# Mutating a nanobody against a FeoA-like protein

The target was a FeoA-like domain-containing protein from Halothiobacillus, from a family associated with ferrous iron transport.

Target sequence: MLALSQLLSRSDTPAMPHTSSQHSHAPSASFGIGLAVRGSHVRVVGLTGEHPALAKRLEGMGIHAGSELEILQREGGALIVRIGSSRVALGAGMVHKIVVTAQS

Starting nanobody: QVQLVESGGGLVQAGGSLRLSCAASGRTSSINAMGWFRQAPGKEREFVAAIQLALGSTYYADSVKGRFTISRDNAKNTVYLQMNSLKPEDTAVYYCAARLGLGPVSRNEKKYDYWGQGTQVTVSS

In silico complex, binder last:
């Protein structure tokens, strides 16, 4: 009975759904982009938390909420992805911070 | 570059309902989250509810859970706040806010980039 109340969300609590959500729509399954398989398409939801430098860098690459990315290559912990006509590298430190959903 | 226009406020008796709307216009494609805050006279502005637009995930202040529902119509760039079982303590100016970029939905008003001018909700006993 105490689990929900410890989410006495402070001002900066990330919005990622976890445990029970109340009166929300059933969300699409979301996951870190680092779990995406080569050849798949994903849609960007946002970041796991407050990462202003990463957010600015992704925006500079043309990556926004709702952007579709194709996973082209995995190199260790890093990913090479396509957005539109561009290819970009997402380093290992980035990939676990970027939340996506699978694209059919 | 984003404008937010609230509507639907007014005077209502306790136990009644109101539905607030917030229409976004301008460069709306970068809006990741929208939410509602309220400020009662003599009090600090407080979080009410927010929704992440892509996934539809919702968050509520404890004081409104079970009575208020936030929803979205992404085609119209509009969010709604259905307020049921209204109480005199819900009396406040209600503000719509939008967060651009990739940051998560937040209860912290300082994370929101654009704000409406507010709509008055008055609940009489």
């Amino acid at each position: 009975m105490l689990a929900l109340s410890q989410l006495l969300s402070r001002s900066d609590t990330p919005a990622m759904p976890h445990t029970s959500s109340q009166h929300s729509h059933a969300p699409s399954a979301s996951f870190g982009i680092g779990l995406a398989v080569r050849g798949s398409h994903v849609r960007v939801v946002g970041l796991t938390g407050e990462h202003p430098a990463l957010a600015k860098r992704l925006e500079g690459m043309g990556i926004h909420a709702g952007s579709e990315l194709e996973i082209l290559q995995r190199e260790g912990g890093a990913l090479i992805v396509r957005i539109g006509s561009s290819r970009v590298a997402l380093g290992a430190g980035m990939v676990h911070k970027i939340v996506v959903t699978a694209q059919s | 570059q984003v404008q937010l226009v609230e509507s639907g406020g007014g005077l209502v008796q306790a136990g009644g309902s109101l539905r607030l709307s917030c229409a976004a216009s301008g460069r709306t494609s970068s809006i990741n989250a929208m939410g509602w805050f309220r400020q009662a006279p003599g009090k600090e502005r407080e979080f009410v509810a927010a929704i992440q637009l892509a996934l539809g995930s919702t968050y509520y202040a404890d004081s409104v859970k079970g009575r208020f529902t936030i929803s979205r119509d992404n085609a119209k760039n509009t969010v709604y706040l259905q307020m049921n079982s209204l109480k005199p303590e819900d009396t406040a100016v209600y503000y719509c806010a939008a967060r651009l970029g990739l940051g998560p939905v937040s209860r912290n008003e300082k994370k929101y980039d654009y704000w409406g001018q507010g709509t008055q909700v008055t609940v009489s006993s």

The site took in target strand residues V45 to L47, helical A55 and L58, and nearby loops carrying E50, H64 and A65. Numbering is sequential along each chain and follows no antibody scheme. All structures and binding effects were model predictions, so experiments might show otherwise.

Each mutant was made from and compared with the reference, the best design so far, initially the starting nanobody.

## 1. N32A and P104F

As I read the prediction, N32A with P104F was a large loss for binding. In the reference, CDR1 N32 rested on target A65, and CDR3 P104 lay against target G49 and E50. The mutant could not be placed reliably, and neither mutation could be blamed separately.

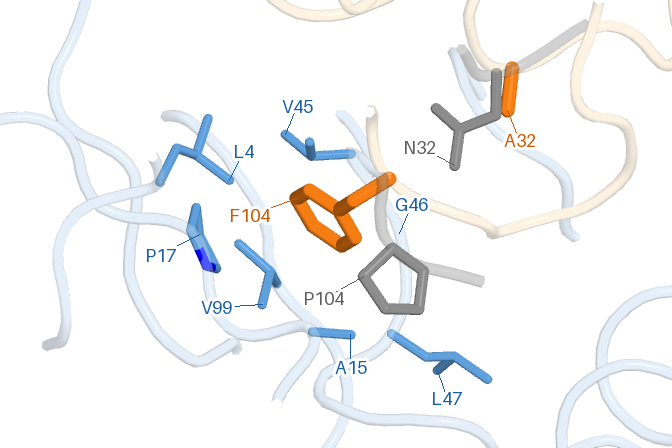
P104F and N32A with target A15, P17 and V45 to L47, showing old side chains in gray, new ones in orange and target residues in blue. The close-ups each come from a single predicted structure, whose polar contacts are dashed; the text counts only contacts that most of the models share.

## 2. S57P

The takeaway for S57P was that predicted binding deteriorated. CDR2 S57 had no consistent target contact, and the mutant's pose was uncertain, so contacts offered no explanation. Proline may have restricted the loop's backbone unfavorably.

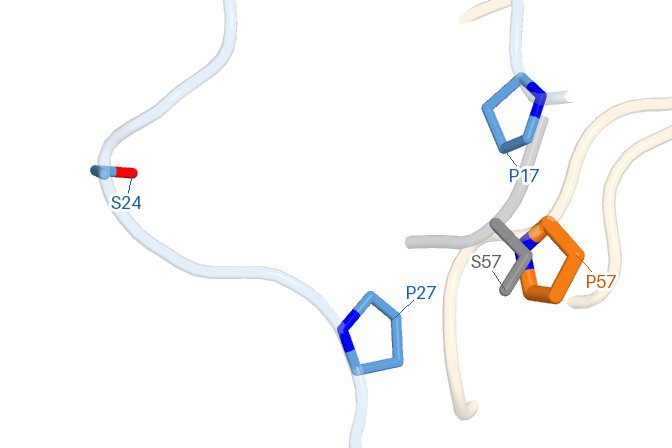
S57P with target P17, S24 and P27.

## 3. Y59E and N108S

The computed effect of Y59E with N108S on binding was detrimental. CDR2 Y59 had grazed target P14, while CDR3 N108 had no regular partner. No dependable pose emerged. Placing a charge beside a nonpolar proline may have hurt, but the mutations were not separated.

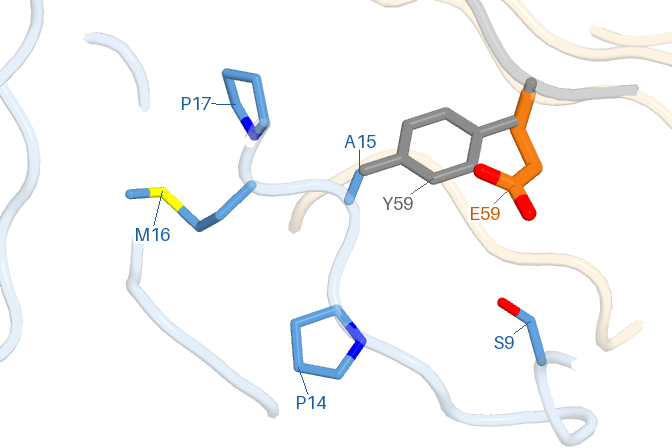
Y59E laid onto the reference pose, with target S9 and P14 to P17.

## 4. L55S

Swapping in L55S was predicted to make the nanobody a stronger binder. CDR2 L55 had leaned on target S30 and V45. In a shifted pose, serine kept the V45 contact and formed a backbone-to-backbone hydrogen bond with target S28, while binder Q52 also reached target V45. The smaller side chain plausibly let the backbones approach. This mutant became the reference.

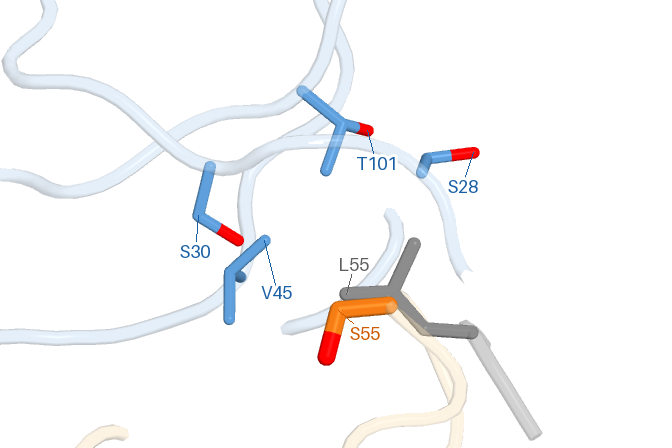
L55S with target S28, S30, V45 and T101.

## 5. G103P

Going by the prediction, G103P probably left the nanobody binding far less tightly. CDR3 G103 had only brushed target G49 and E50, and the mutant had no trustworthy pose. Glycine permits backbone angles that proline cannot adopt, which may have mattered beside the extensively engaged binder L102.

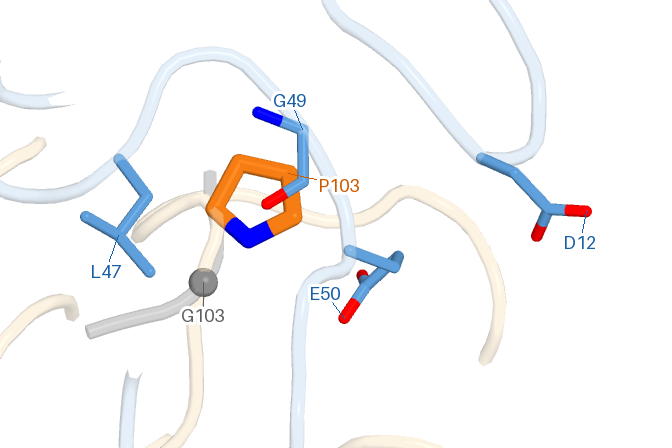
G103P laid onto the reference pose, with target D12, L47, G49 and E50.

## 6. A54V and R107I

Under A54V and R107I, the modelled interface became stronger. In CDR2, A54 had touched only target V45, whereas valine also reached target R43 and A65. In CDR3, R107's glancing contact with target S11 disappeared. The pose moved, and binder N32 gained a hydrogen bond to the target V45 backbone.

Fuller nonpolar packing by valine was a plausible cause, though this pair could not assign credit. Both mutations entered the reference.

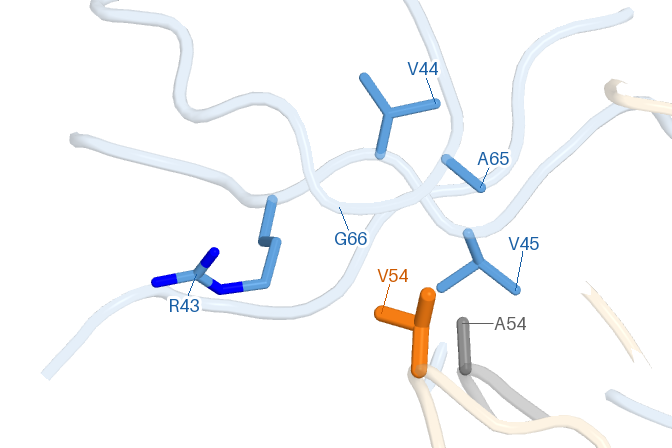
A54V with target R43 to V45, A65 and G66.

## 7. P104S

To my eye, the prediction for P104S was a large loss for binding. Proline had fitted against target G49 and E50. Serine, in an altered pose, instead hydrogen-bonded to the backbone of target L47 and G49. Those bonds apparently could not replace the ring's packing or its restraint on CDR3.

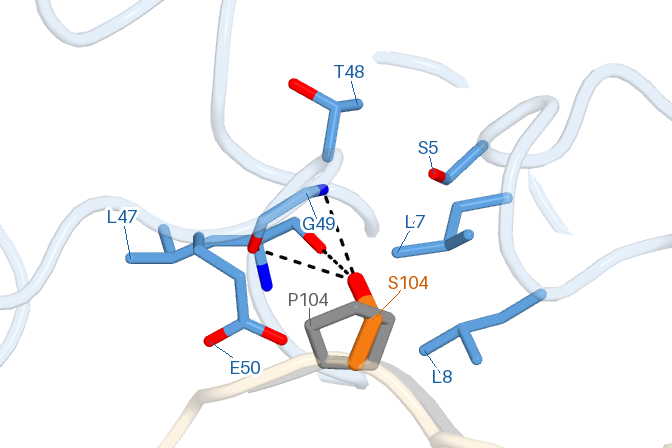
P104S with target S5, L7, L8 and L47 to E50.

## 8. L102P

For L102P, the takeaway was that computed binding deteriorated sharply. CDR3 L102 had nestled among target L47, A55, L58, H64 and A65, with a main-chain hydrogen bond to L47. The mutant could not be positioned with confidence. Proline lacks both leucine's reach and a backbone NH, so packing and hydrogen bonding may both have suffered.

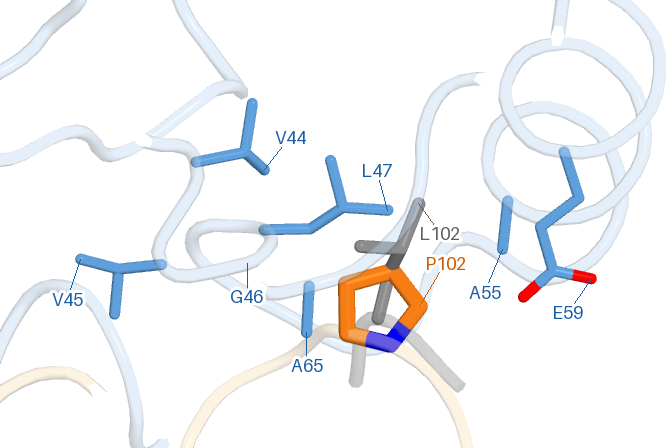
L102P laid onto the reference pose, with target V44 to L47, A55, E59 and A65.

## 9. G56S and S106G

The predicted effect of G56S with S106G was detrimental to binding. CDR2 position 56 skimmed target P27 before and after, while the faint contact of CDR3 position 106 moved from target S11 to T13, P14 and A15. The pose shifted, and binder N32 lost its hydrogen bond to target V45. These changes did not single out a cause.

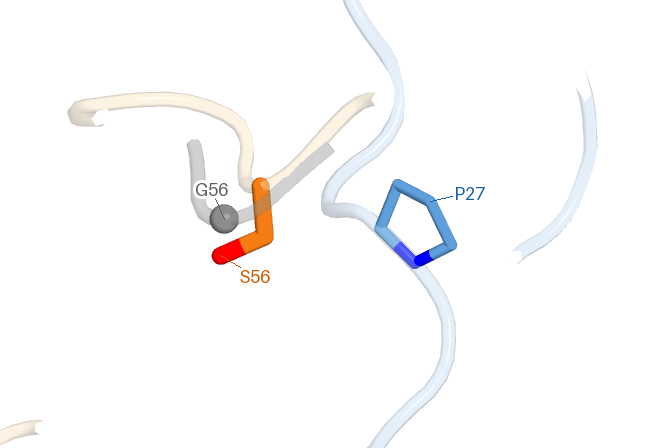
G56S with target P27.

## 10. L100A

Swapping in L100A left a nanobody expected to bind more strongly. Neither residue at this CDR3 position held a target contact, so the effect seemed indirect. As the pose adjusted, binder V105 met target A15, binder K111 met target D12, and binder S106 hydrogen-bonded to the target T13 backbone. Binder N32 let go of target V45 and A65.

Removing bulk may have let CDR3 settle against the target's N-terminal stretch. L100A was carried into the reference.

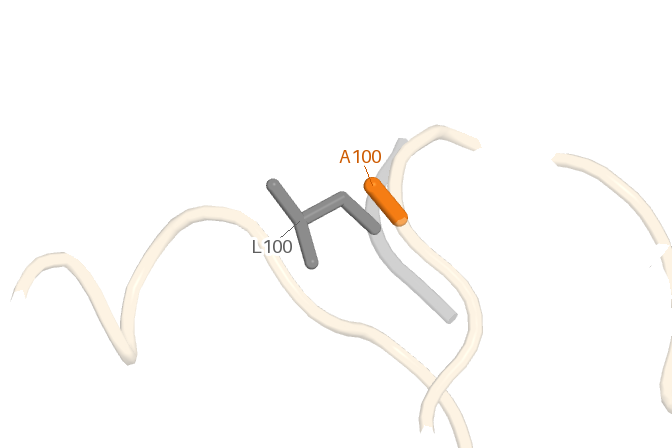
L100A, with no target residue near enough to draw.

## 11. R99G

R99G probably left the nanobody binding much less tightly, as modelled. CDR3 R99 had formed a salt bridge with target E50, and glycine made no lasting contact. Binder K111 took up a bridge to E50 in the shifted pose, while binder T58 and Y59 lost contacts with target H18, A15 and M16. The replacement bridge apparently could not stand in for arginine at 99.

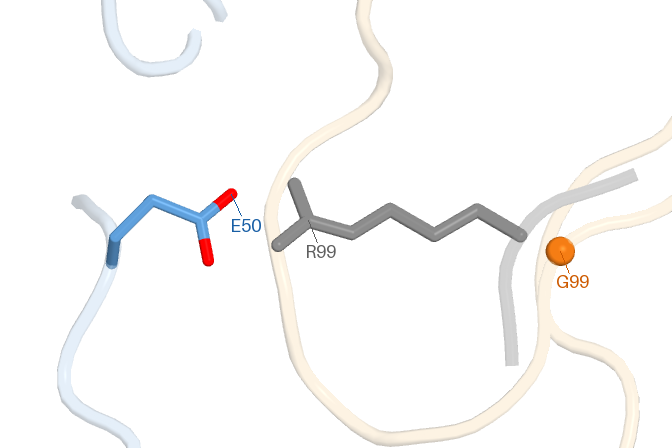
R99G with target E50.

## 12. V54S

Under V54S, the predicted interface became much weaker. Valine had covered target R43, V45, A65 and G66; serine retained only V45, adding a hydrogen bond to its backbone. Binder N32 regained its contacts as the pose moved, but binder Q52, S55 and T58 lost hydrogen bonds to target V45, S28 and H18, respectively. This single mutation suggested that nonpolar bulk at 54 helped seat CDR2.

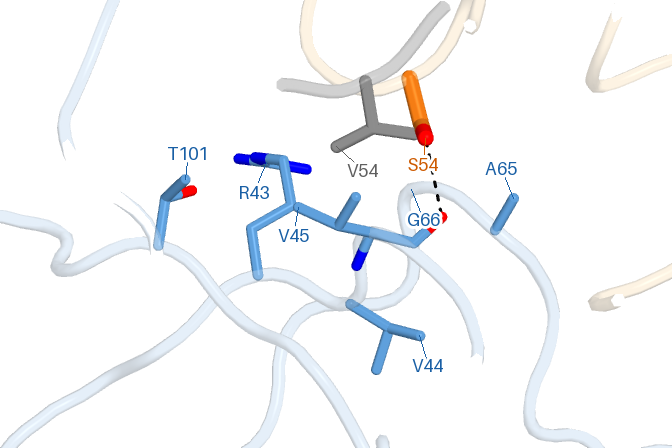
V54S with target R43 to V45, A65, G66 and T101.

## 13. K111R

The way I saw it, K111R was a non-event for predicted binding. CDR3 K111 had lain against target D12 and E50; arginine kept only E50 and formed a salt bridge with it. With the pose shifted, binder T58 lost its bond to target H18, and binder Y59 left target A15 and M16. Gains and losses may have cancelled, and the reference kept lysine.

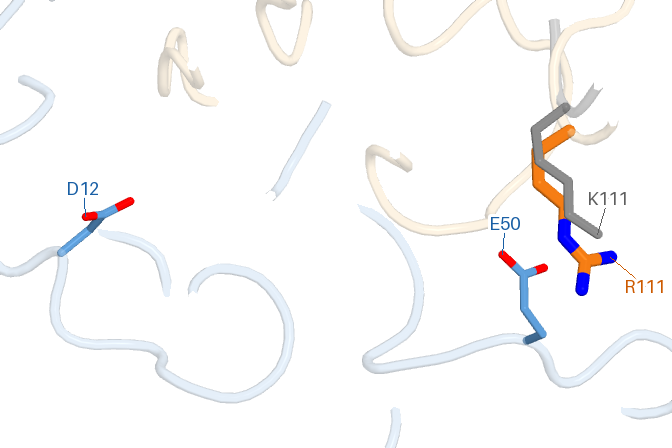
K111R with target D12 and E50.

## 14. V105F

The takeaway for V105F was that modelled binding deteriorated. CDR3 V105 had sat on target A15, but phenylalanine found no stable partner. The rearranged interface added contact between binder P104 and target T48, and a salt bridge from binder K111 to target E50. Binder S55, T58 and Y59 lost contacts with target V45, H18 and A15, respectively. The ring was perhaps too large for valine's place.

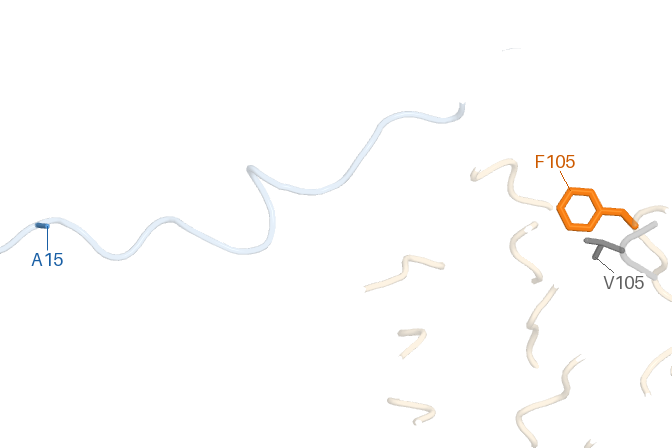
V105F with target A15.

## 15. G103L

The effect of G103L on computed binding was detrimental. Glycine had lightly touched target G49, whereas leucine reached target H51 and A55. The pose changed and binder N32 recovered its contacts, but binder P104 left target E50, and binder Y59 and V105 left target A15. Together with G103P, this suggested that glycine's small size or flexibility mattered more than added packing.

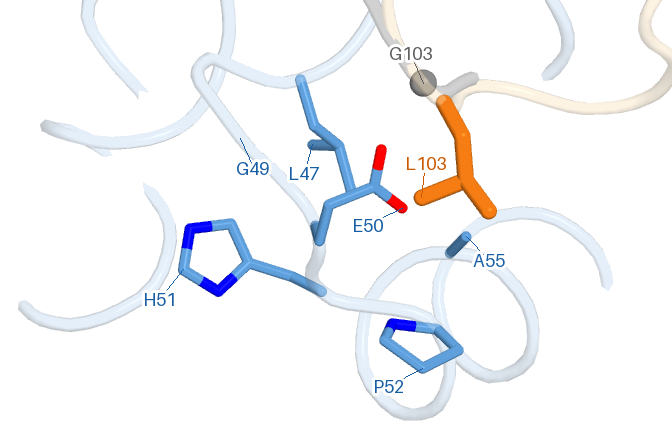
G103L with target L47, G49 to P52 and A55.

## 16. R99F

Swapping in R99F gave a much weaker predicted binder. Phenylalanine could not reproduce arginine's salt bridge with target E50, and no convincing pose emerged. Since both glycine and a bulky aromatic fared badly here, positive charge seemed more important than size alone.

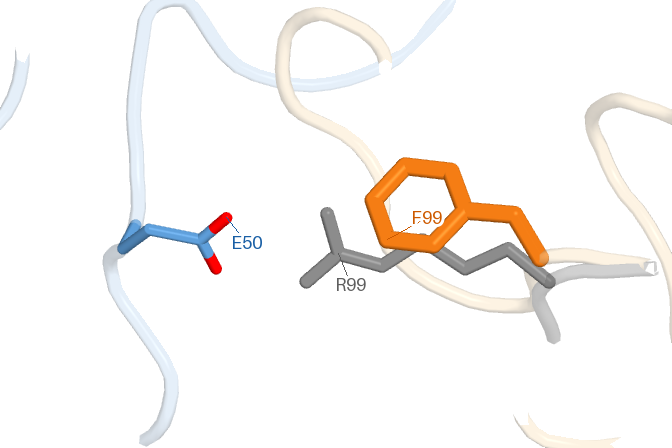
R99F laid onto the reference pose, with target E50.

## 17. N108K

By prediction, N108K probably left the nanobody binding about as tightly. CDR3 N108 had marginal contact with target S11 and D12, and lysine had no persistent partner. In the shifted pose, binder T58 and Y59 lost contacts with target H18, A15 and M16, which suggested that these were dispensable and could not alone explain earlier losses. The reference was unchanged.

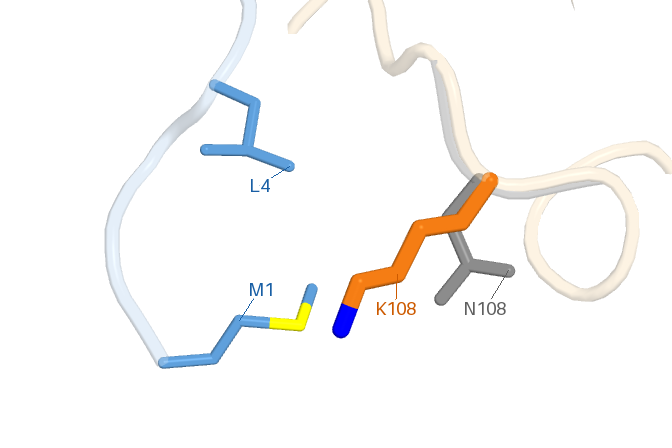
N108K with target M1 and L4, the old binder laid onto the new pose.

## 18. L102F and V105I

Under L102F and V105I, the computed interface became weaker. F102 kept the backbone bond to target L47 and most of leucine's partners, adding target V44, E59 and I63 but losing A65. I105 lacked valine's contact with target A15. The pose moved, separating binder V54, T58 and Y59 from target G66, H18 and A15, respectively. Extra bulk at either position could have been responsible, and neither mutation was kept.

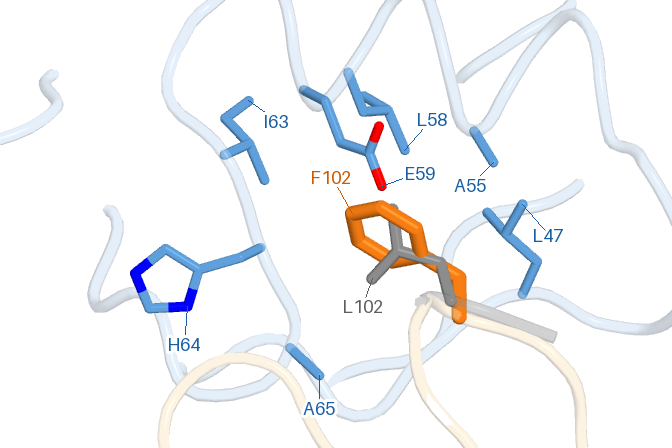
L102F with target L47, A55, L58, E59 and I63 to A65.

## The final design and what this target wants

The best design was mutant 10, carrying A54V, L55S, L100A and R107I. It was predicted to bind far better than the start, with a confidently modelled interface.

Final sequence: QVQLVESGGGLVQAGGSLRLSCAASGRTSSINAMGWFRQAPGKEREFVAAIQLVSGSTYYADSVKGRFTISRDNAKNTVYLQMNSLKPEDTAVYYCAARAGLGPVSINEKKYDYWGQGTQVTVSS

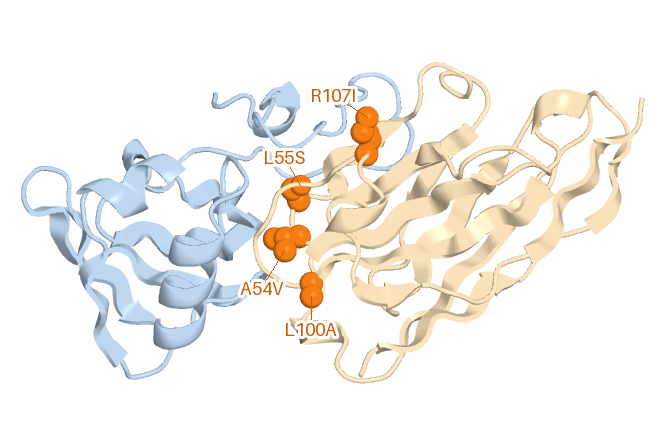
The final complex, with the target pale blue, the binder pale orange and side chains differing from the start as orange spheres.

In CDR3, the predictions favored leucine at 102, bonded through its backbone to target L47 and tucked against target A55 and L58. They also favored flexible glycine at 103, proline at 104 against target G49 and E50, and positively charged arginine at 99 opposite E50. Alanine was preferred to leucine at 100, despite making no steady contact.

In CDR2, they favored nonpolar valine at 54 over target V45 and A65, and small serine at 55, whose backbone paired with target S28. Along the target's N-terminal stretch, compact valine suited binder position 105, while binder positions 108 and 111 tolerated lysine and arginine, respectively.

The predictions argued against proline at binder positions 57, 102 or 103, serine at 54 or 104, loss of charge at 99, and added bulk at 103 or 105. They generally favored preserving the existing fit of the loops over gaining a hydrogen bond or extra packing at its expense.